A methionine on a helix offers a greasy patch in an otherwise largely polar site on late endosomal/lysosomal adaptor and MAPK and MTOR activator 5, from Synchytrium. Our binder is a 115-residue nanobody, numbered sequentially rather than by an antibody scheme. Every structure and outcome here is a prediction, with no measured affinities behind it.

The target: MSTSEQPSDAEKLLSHLMSTIPDQTGIIVASLDGSILASSGTLQDDRTVVSEALGIVKDARNLVASSSERDRMKRVTSLTKIVKVGDQLIAITADDKLLYVVNRTPQTQ

The starting nanobody: QVQLVESGGALVQPGGSLRLSCAASGFTISNAYLRWYRQAPGKEREWVAGMDARNGITSYEDSVKGRFTISRDDARNTVYLQMNSLKPEDTAVYYCNVLNDYNYWGQGTQVTVSS

This is the structural model for those sequences.
């Protein structure tokens, strides 16, 4: 017998991102502790990408804190980094709860 | 009634081929994320292949690239996994999964690759 179940919040986000980003080839939705909550495509279950993406987010947040010399800036609620590798764009975004990684291959054809 | 039903699992010799089918009823697969998973004895279920039915983009786990092909037939509302150059390591129960507004799982079909 098959089963059906309500998708998790992360699976809903994954579905939404897949439907709204037409040139995406893979997506990860992860927690900030590195746990993959949902993933697809070229990034399905790619723990290395999550580990590297978290490192980038951490470095970006540390840079901001250091440059301001203030105790802690207002909570950083959104960070976006875009890295171009050949024909691919890798968008890395984090908020205070989640990490998002999107692999895109912009269509020129 | 909503169902995903896998079929096509069999005993096959190394180097052989199989085509798995996953027939969906009660919902359509044309706007969903289609996946195949497998689970070998004593191991966790692992992702094998996926297709975004909206744009046709496919992806594969490294150990099956070039050997396995995910496809679909919208008229039959069915997902397929063509498995070529089978190895003993491919022995597992294969599960169909479809993610749309719901997360659907089939019951699985056994593939055994053995001399």
């Amino acid at each position: 017998m098959s089963t059906s179940e309500q998708p998790s919040d992360a699976e809903k986000l994954l579905s939404h991102l897949m439907s709204t980003i037409p040139d995406q080839t893979g997506i990860i939705v992860a927690s900030l502790d590195g746990s993959i909550l949902a993933s697809s495509g070229t990034l399905q279950d790619d723990r290395t990408v999550v580990s590297e993406a978290l490192g980038i987010v951490k470095d970006a947040r540390n840079l901001v804190a250091s440059s301001s010399e203030r105790d802690r800036m207002k909570r950083v609620t959104s960070l976006t980094k875009i890295v171009k590798v050949g024909d691919q764009l890798i968008a890395i975004t984090a908020d205070d709860k989640l990490l998002y990684v999107v692999n895109r291959t912009p269509q020129t054809q | 009634q909503v169902q995903l039903v896998e079929s096509g699992g069999a005993l096959v010799q190394p180097g052989g081929s199989l085509r798995l089918s996953c027939a969906a009823s009660g919902f359509t697969i044309s706007n969903a994320y289609l996946r195949w998973y497998r689970q070998a004895p004593g191991k966790e279920r692992e992702w094998v292949a996926g297709m975004d039915a909206r744009n046709g983009i496919t992806s594969y786990e490294d150990s099956v690239k070039g050997r396995f092909t995910i496809s679909r037939d919208d008229a039959r509302n069915t997902v397929y996994l063509q498995m070529n150059s089978l190895k003993p390591e491919d022995t597992a129960v294969y599960y169909c999964n479809v993610l749309n507004d719901y997360n659907y799982w089939g019951q699985g079909t056994q593939v055994t690759v053995s001399s």

That methionine is the target's M18, and the binder's Y33 (CDR1) and D52 (CDR2) both rest against it. Elsewhere, CDR3 and the neighboring framework run along the target's N-terminal stretch, making backbone hydrogen bonds with T3 and E5. All substitutions are in the binder, and each variant is built on the current lead, initially the starting design.

My read on D101K in CDR3 is probably a large loss in affinity. The aspartate only grazes the target's P7, yet with lysine the model cannot place the binder reliably. So faint a contact doesn't explain the result, though reversing the charge might disturb the loop.

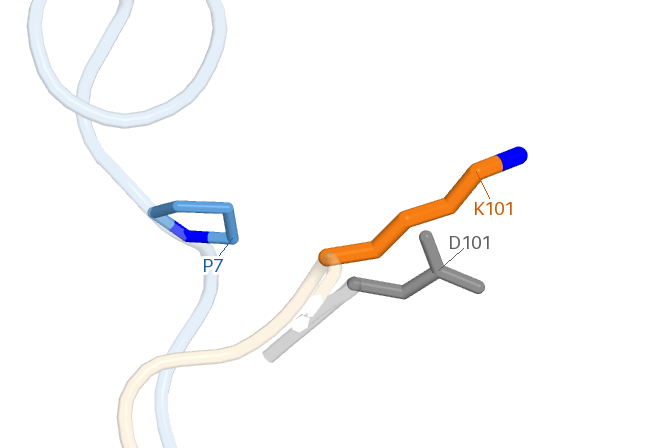
D101K near target P7, overlaid on the lead's pose, with the old side chain gray, the new one orange and target residues blue. In every panel, a dashed line is a polar contact in that particular model; some don't hold up in repeat predictions, and the text doesn't count them.

Checked in silico, D52A+N103S looks like a major downgrade, with no dependable binding pose. Besides touching M18, D52 hydrogen-bonds to the target's Q24. In CDR3, N103 pairs its backbone with the target's E5 and hydrogen-bonds to E11. Both side chains get shorter, and this variant can't tell us which matters.

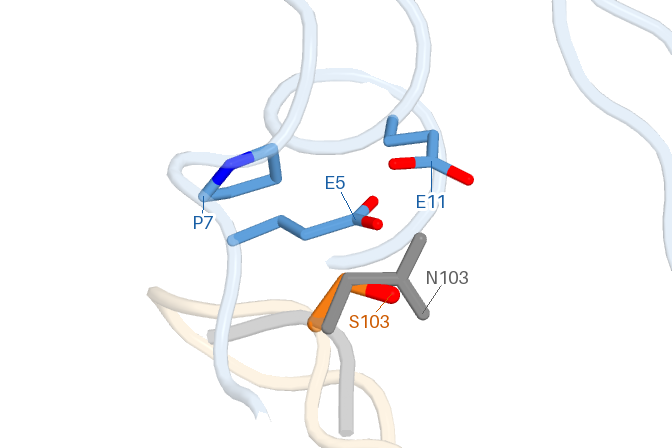
N103S with target E5, P7 and E11.

L99R+Y102T, both in CDR3, produces much looser predicted binding than the current lead. L99 lies against the target's E11, while Y102 skims E5, Q6 and P7. Arginine beside a glutamate sounds attractive, but no convincing complex emerges, and either substitution could be responsible.

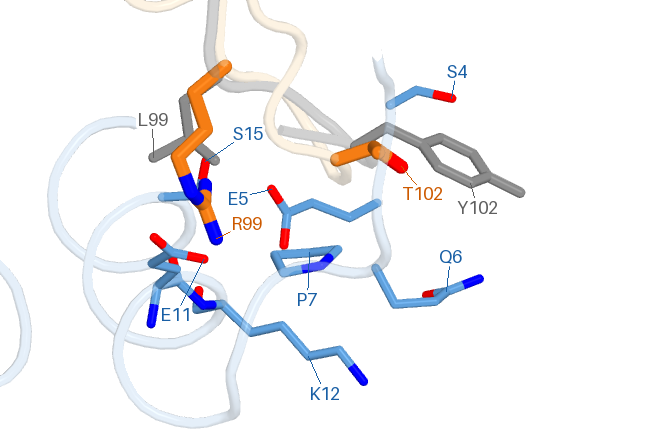
L99R+Y102T overlaid on the lead's pose, along target S4 to P7, E11 and S15.

After Y33Q+Y104H, the binder is expected to hold on far more loosely, and its placement becomes uncertain. Y33 covers the target's M18 and S40 and hydrogen-bonds to Q44 and the G41 backbone. Y104, in CDR3, leans on the target's S4. Both replacements give up ring surface, so the blame can't be divided.

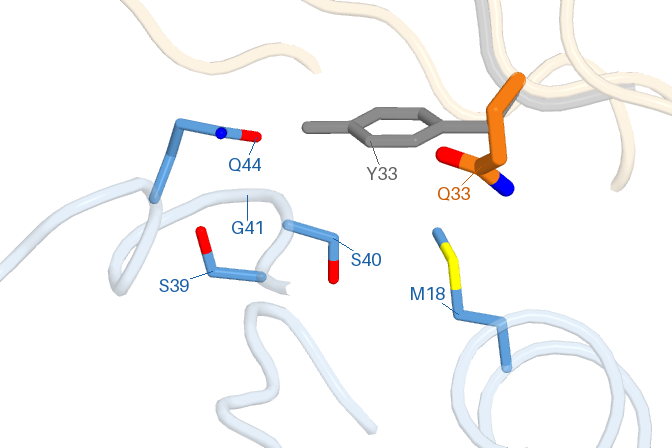
Y33Q overlaid on the lead's pose, near target M18, S40, G41 and Q44.

Y33S alone is likely a setback, again without a trustworthy pose. Serine keeps a hydroxyl, but is presumably too short to reach the target's G41 and Q44, and it has no ring to cover M18.

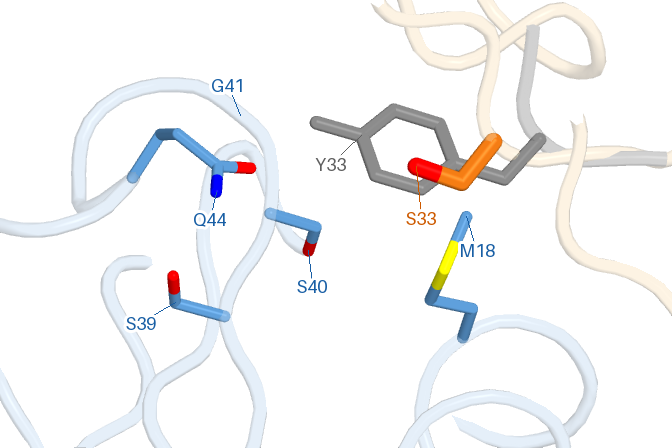
Y33S with target M18, S40, G41 and Q44.

For the R54G variant, predicted affinity declines sharply. This CDR2 arginine lies against S19 on the target's helix, and with glycine the model no longer settles on a complex. Losing that surface, or loosening the loop, could account for it.

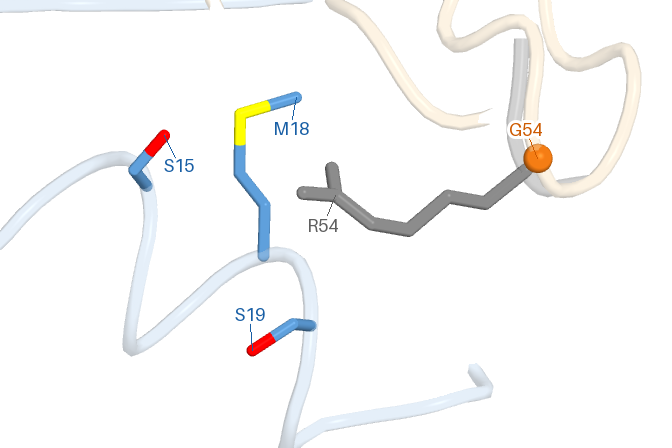
R54G overlaid on the lead's pose, near target S15, M18 and S19.

Next door, N55D reads as a probable steep drop in affinity. The asparagine just brushes the target's P22 and Q24, while the aspartate leaves the pose unresolved. The contacts say little here, but the swap trades a hydrogen-bond donor for a negative charge close to the binder's own D52.

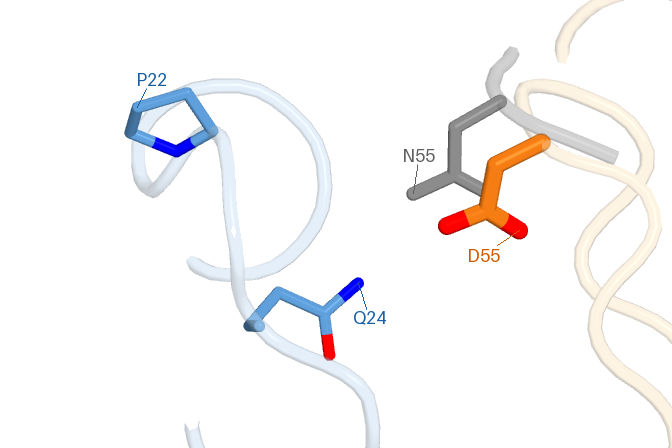
N55D with target P22 and Q24.

Run through the model, the CDR2 pair R54T+S59T looks like a downgrade. T54 keeps no steady contact where arginine met the target's S19. T59 sits against the target's G41 and T42, but lacks serine's hydrogen bond to the G41 backbone. Either loss could contribute.

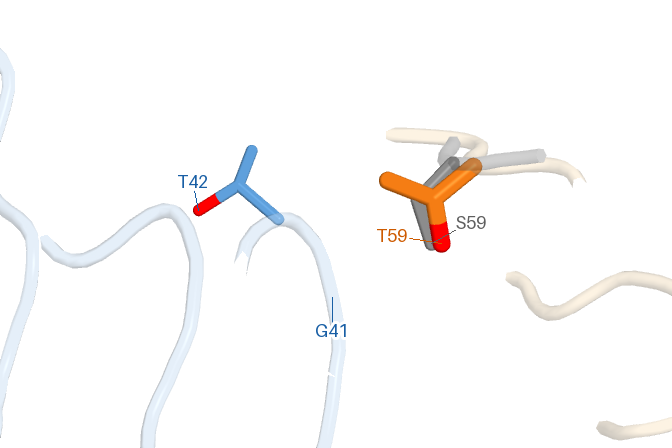
S59T with target G41 and T42.

Y102R, compared with the current lead, gives far weaker computed binding. Tyrosine makes only glancing contact with the target's E5, Q6 and P7, and arginine yields no reliable pose. A nearby glutamate is apparently not enough to make a positive charge welcome.

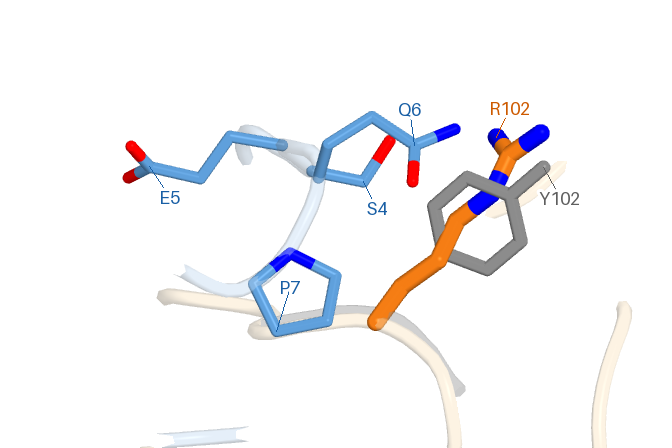
Y102R overlaid on the lead's pose, along target S4 to P7.

With D101E+Y102M, the binder is predicted to grip more tightly, and this becomes the current lead. E101 keeps the negative charge and still only grazes the target's P7. M102 settles against S4, E5 and Q6, suggesting that a flexible, uncharged chain fits this stretch better than a rigid ring. The contacts point to methionine, but neither substitution is tested alone.

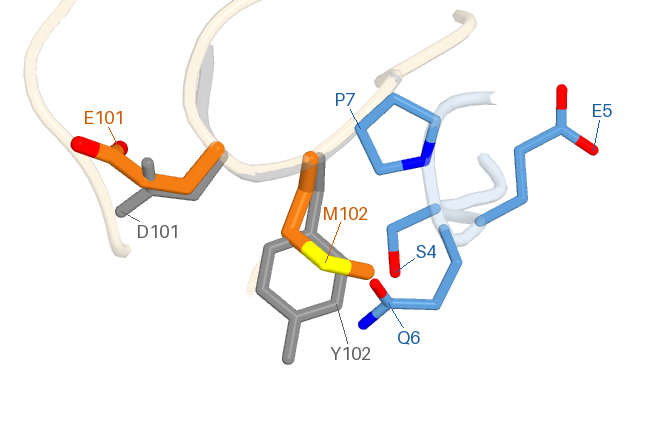
D101E+Y102M along target S4 to P7.

S59P is likely an improvement, and it carries forward. Proline gives up the hydrogen bond to the target's G41 but stays snug against that residue. New hydrogen bonds appear elsewhere, from the binder's N55 to the Q24 backbone, from its N100 backbone to S15, and from its W105 to E5. Perhaps the stiffer residue seats the whole binder better.

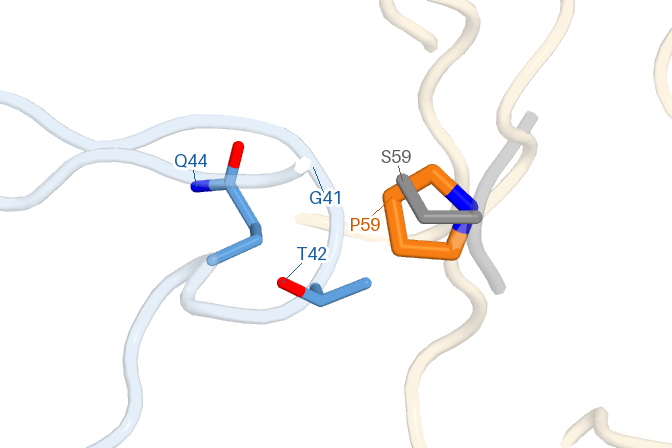
S59P with target G41, T42 and Q44.

With I57Y in CDR2, modelled affinity falls a long way. Isoleucine nestles against the target's T25 and G41, whereas tyrosine leaves no credible docked arrangement. The ring may simply be too big for the space.

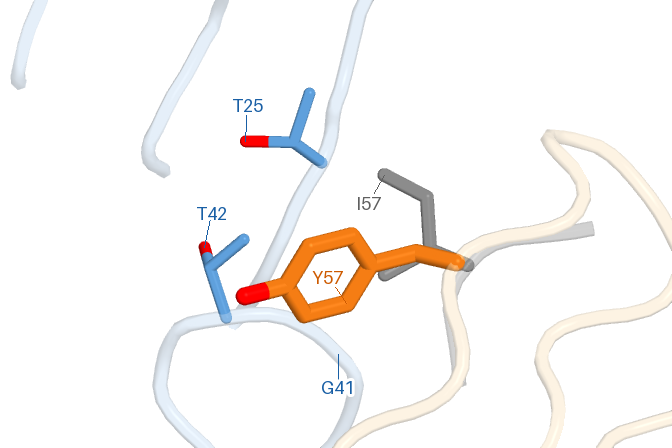
I57Y overlaid on the lead's pose, near target T25, G41 and T42.

My take on Y33L is a probable loss in affinity. Leucine still covers the target's M18 and S40 but cannot hydrogen-bond to G41 or Q44. The binder's R54 also loses its contact with S19, and the recently gained bonds to S15 and E5 disappear. Together with Y33S, this suggests the position needs both the ring's reach and the hydroxyl at its tip.

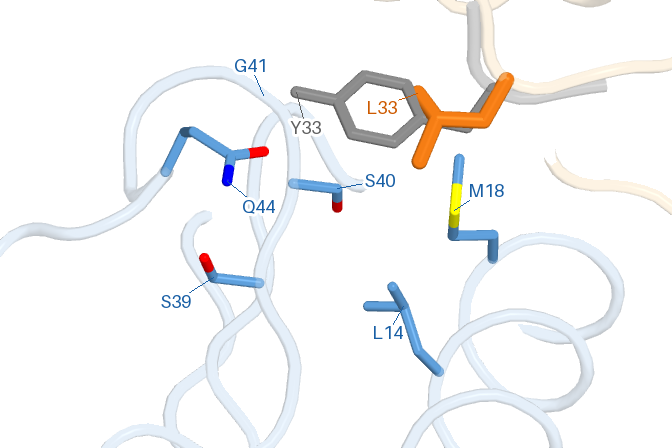
Y33L with target M18, S40, G41 and Q44.

Checked by itself in silico, N103S looks like an upgrade and becomes the current lead. Serine keeps the backbone pairing with the target's E5, drops the hydrogen bond to E11 and now touches P7. The binder's R35 forms a salt bridge with E11, and its L99 gains contact with P7 and S15. The smaller side chain plausibly frees E11 for a charged partner. That casts suspicion on D52A in the earlier pair, although the background has since changed.

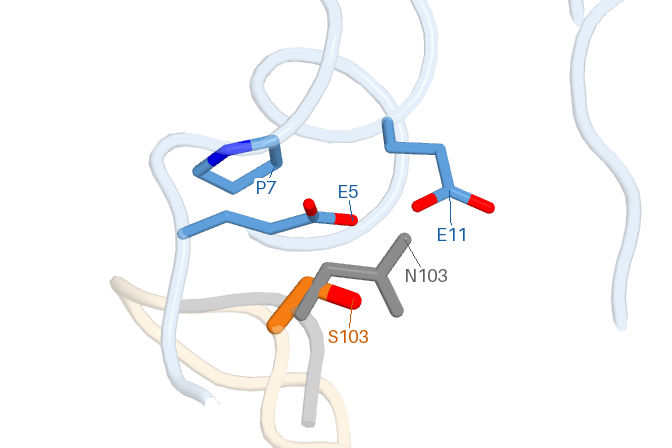
N103S with target E5, P7 and E11.

Y104K produces looser predicted binding than the current lead. Tyrosine rests on the target's S4, while lysine hardly reaches T3 and S4. A thin, charged chain seems a poor replacement for a flat ring here.

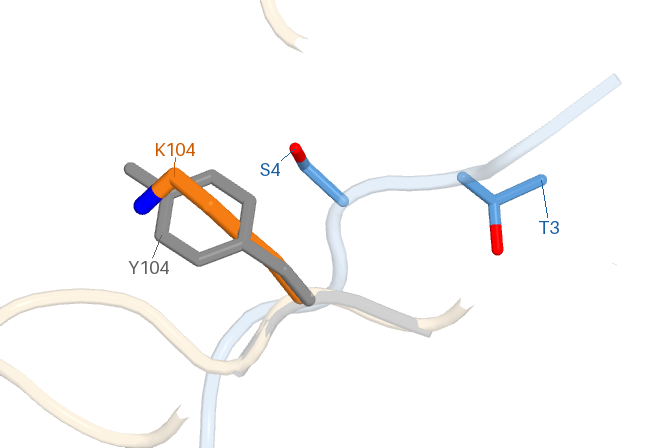
Y104K with target T3 and S4.

After D52N, the binder is expected to hold on much more weakly, and the model loses track of the pose. Asparagine is about the same size as the aspartate that touches the target's M18 and hydrogen-bonds to Q24. That points to the carboxylate itself, with its charge and two accepting oxygens, and fits the result with D52A+N103S.

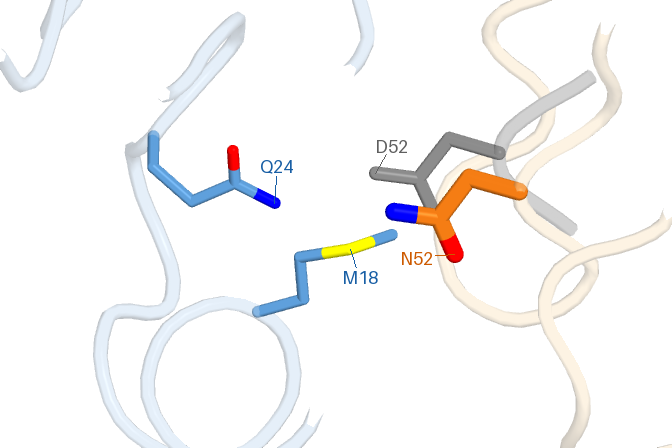
D52N with target M18 and Q24.

The best design overall carries S59P+D101E+Y102M+N103S. It is predicted to bind far better than the starting nanobody, with a confidently modelled interface.

Its sequence: QVQLVESGGALVQPGGSLRLSCAASGFTISNAYLRWYRQAPGKEREWVAGMDARNGITPYEDSVKGRFTISRDDARNTVYLQMNSLKPEDTAVYYCNVLNEMSYWGQGTQVTVSS

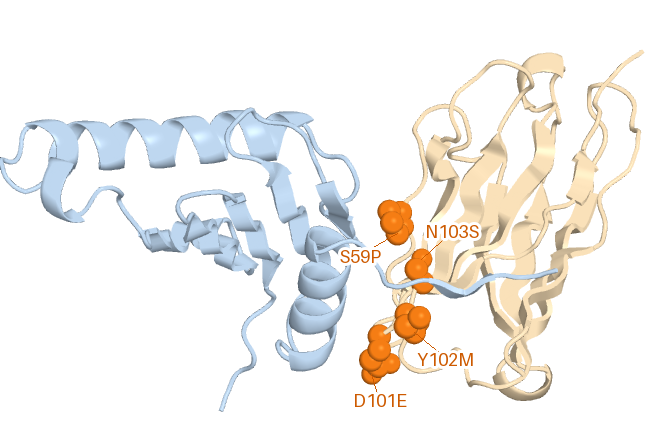
The final complex, with the target pale blue, the binder pale orange and side chains that differ from the start as orange spheres.

So what does this target want? Around its M18, Q24 and G41, the predictions favor a binder with tyrosine at 33 to supply both surface and hydrogen bonds, and an aspartate at 52. They also favor a long arginine at 54, a neutral asparagine at 55, a compact hydrophobe at 57 and proline at 59.

Along the target's N-terminal stretch and the adjoining helix, the favored binder keeps the backbone bonds from positions 103 and 105, with leucine at 99, an acidic residue at 101, methionine at 102 and tyrosine at 104. A small serine at 103 appears to let the binder's R35 pair with the target's E11.

The models argue against shrinking 33 or 54, neutralizing 52, making 55 acidic or putting a large ring at 57. They also discourage adding positive charge to CDR3: despite the target's nearby glutamates, every variant that does so is predicted to bind worse.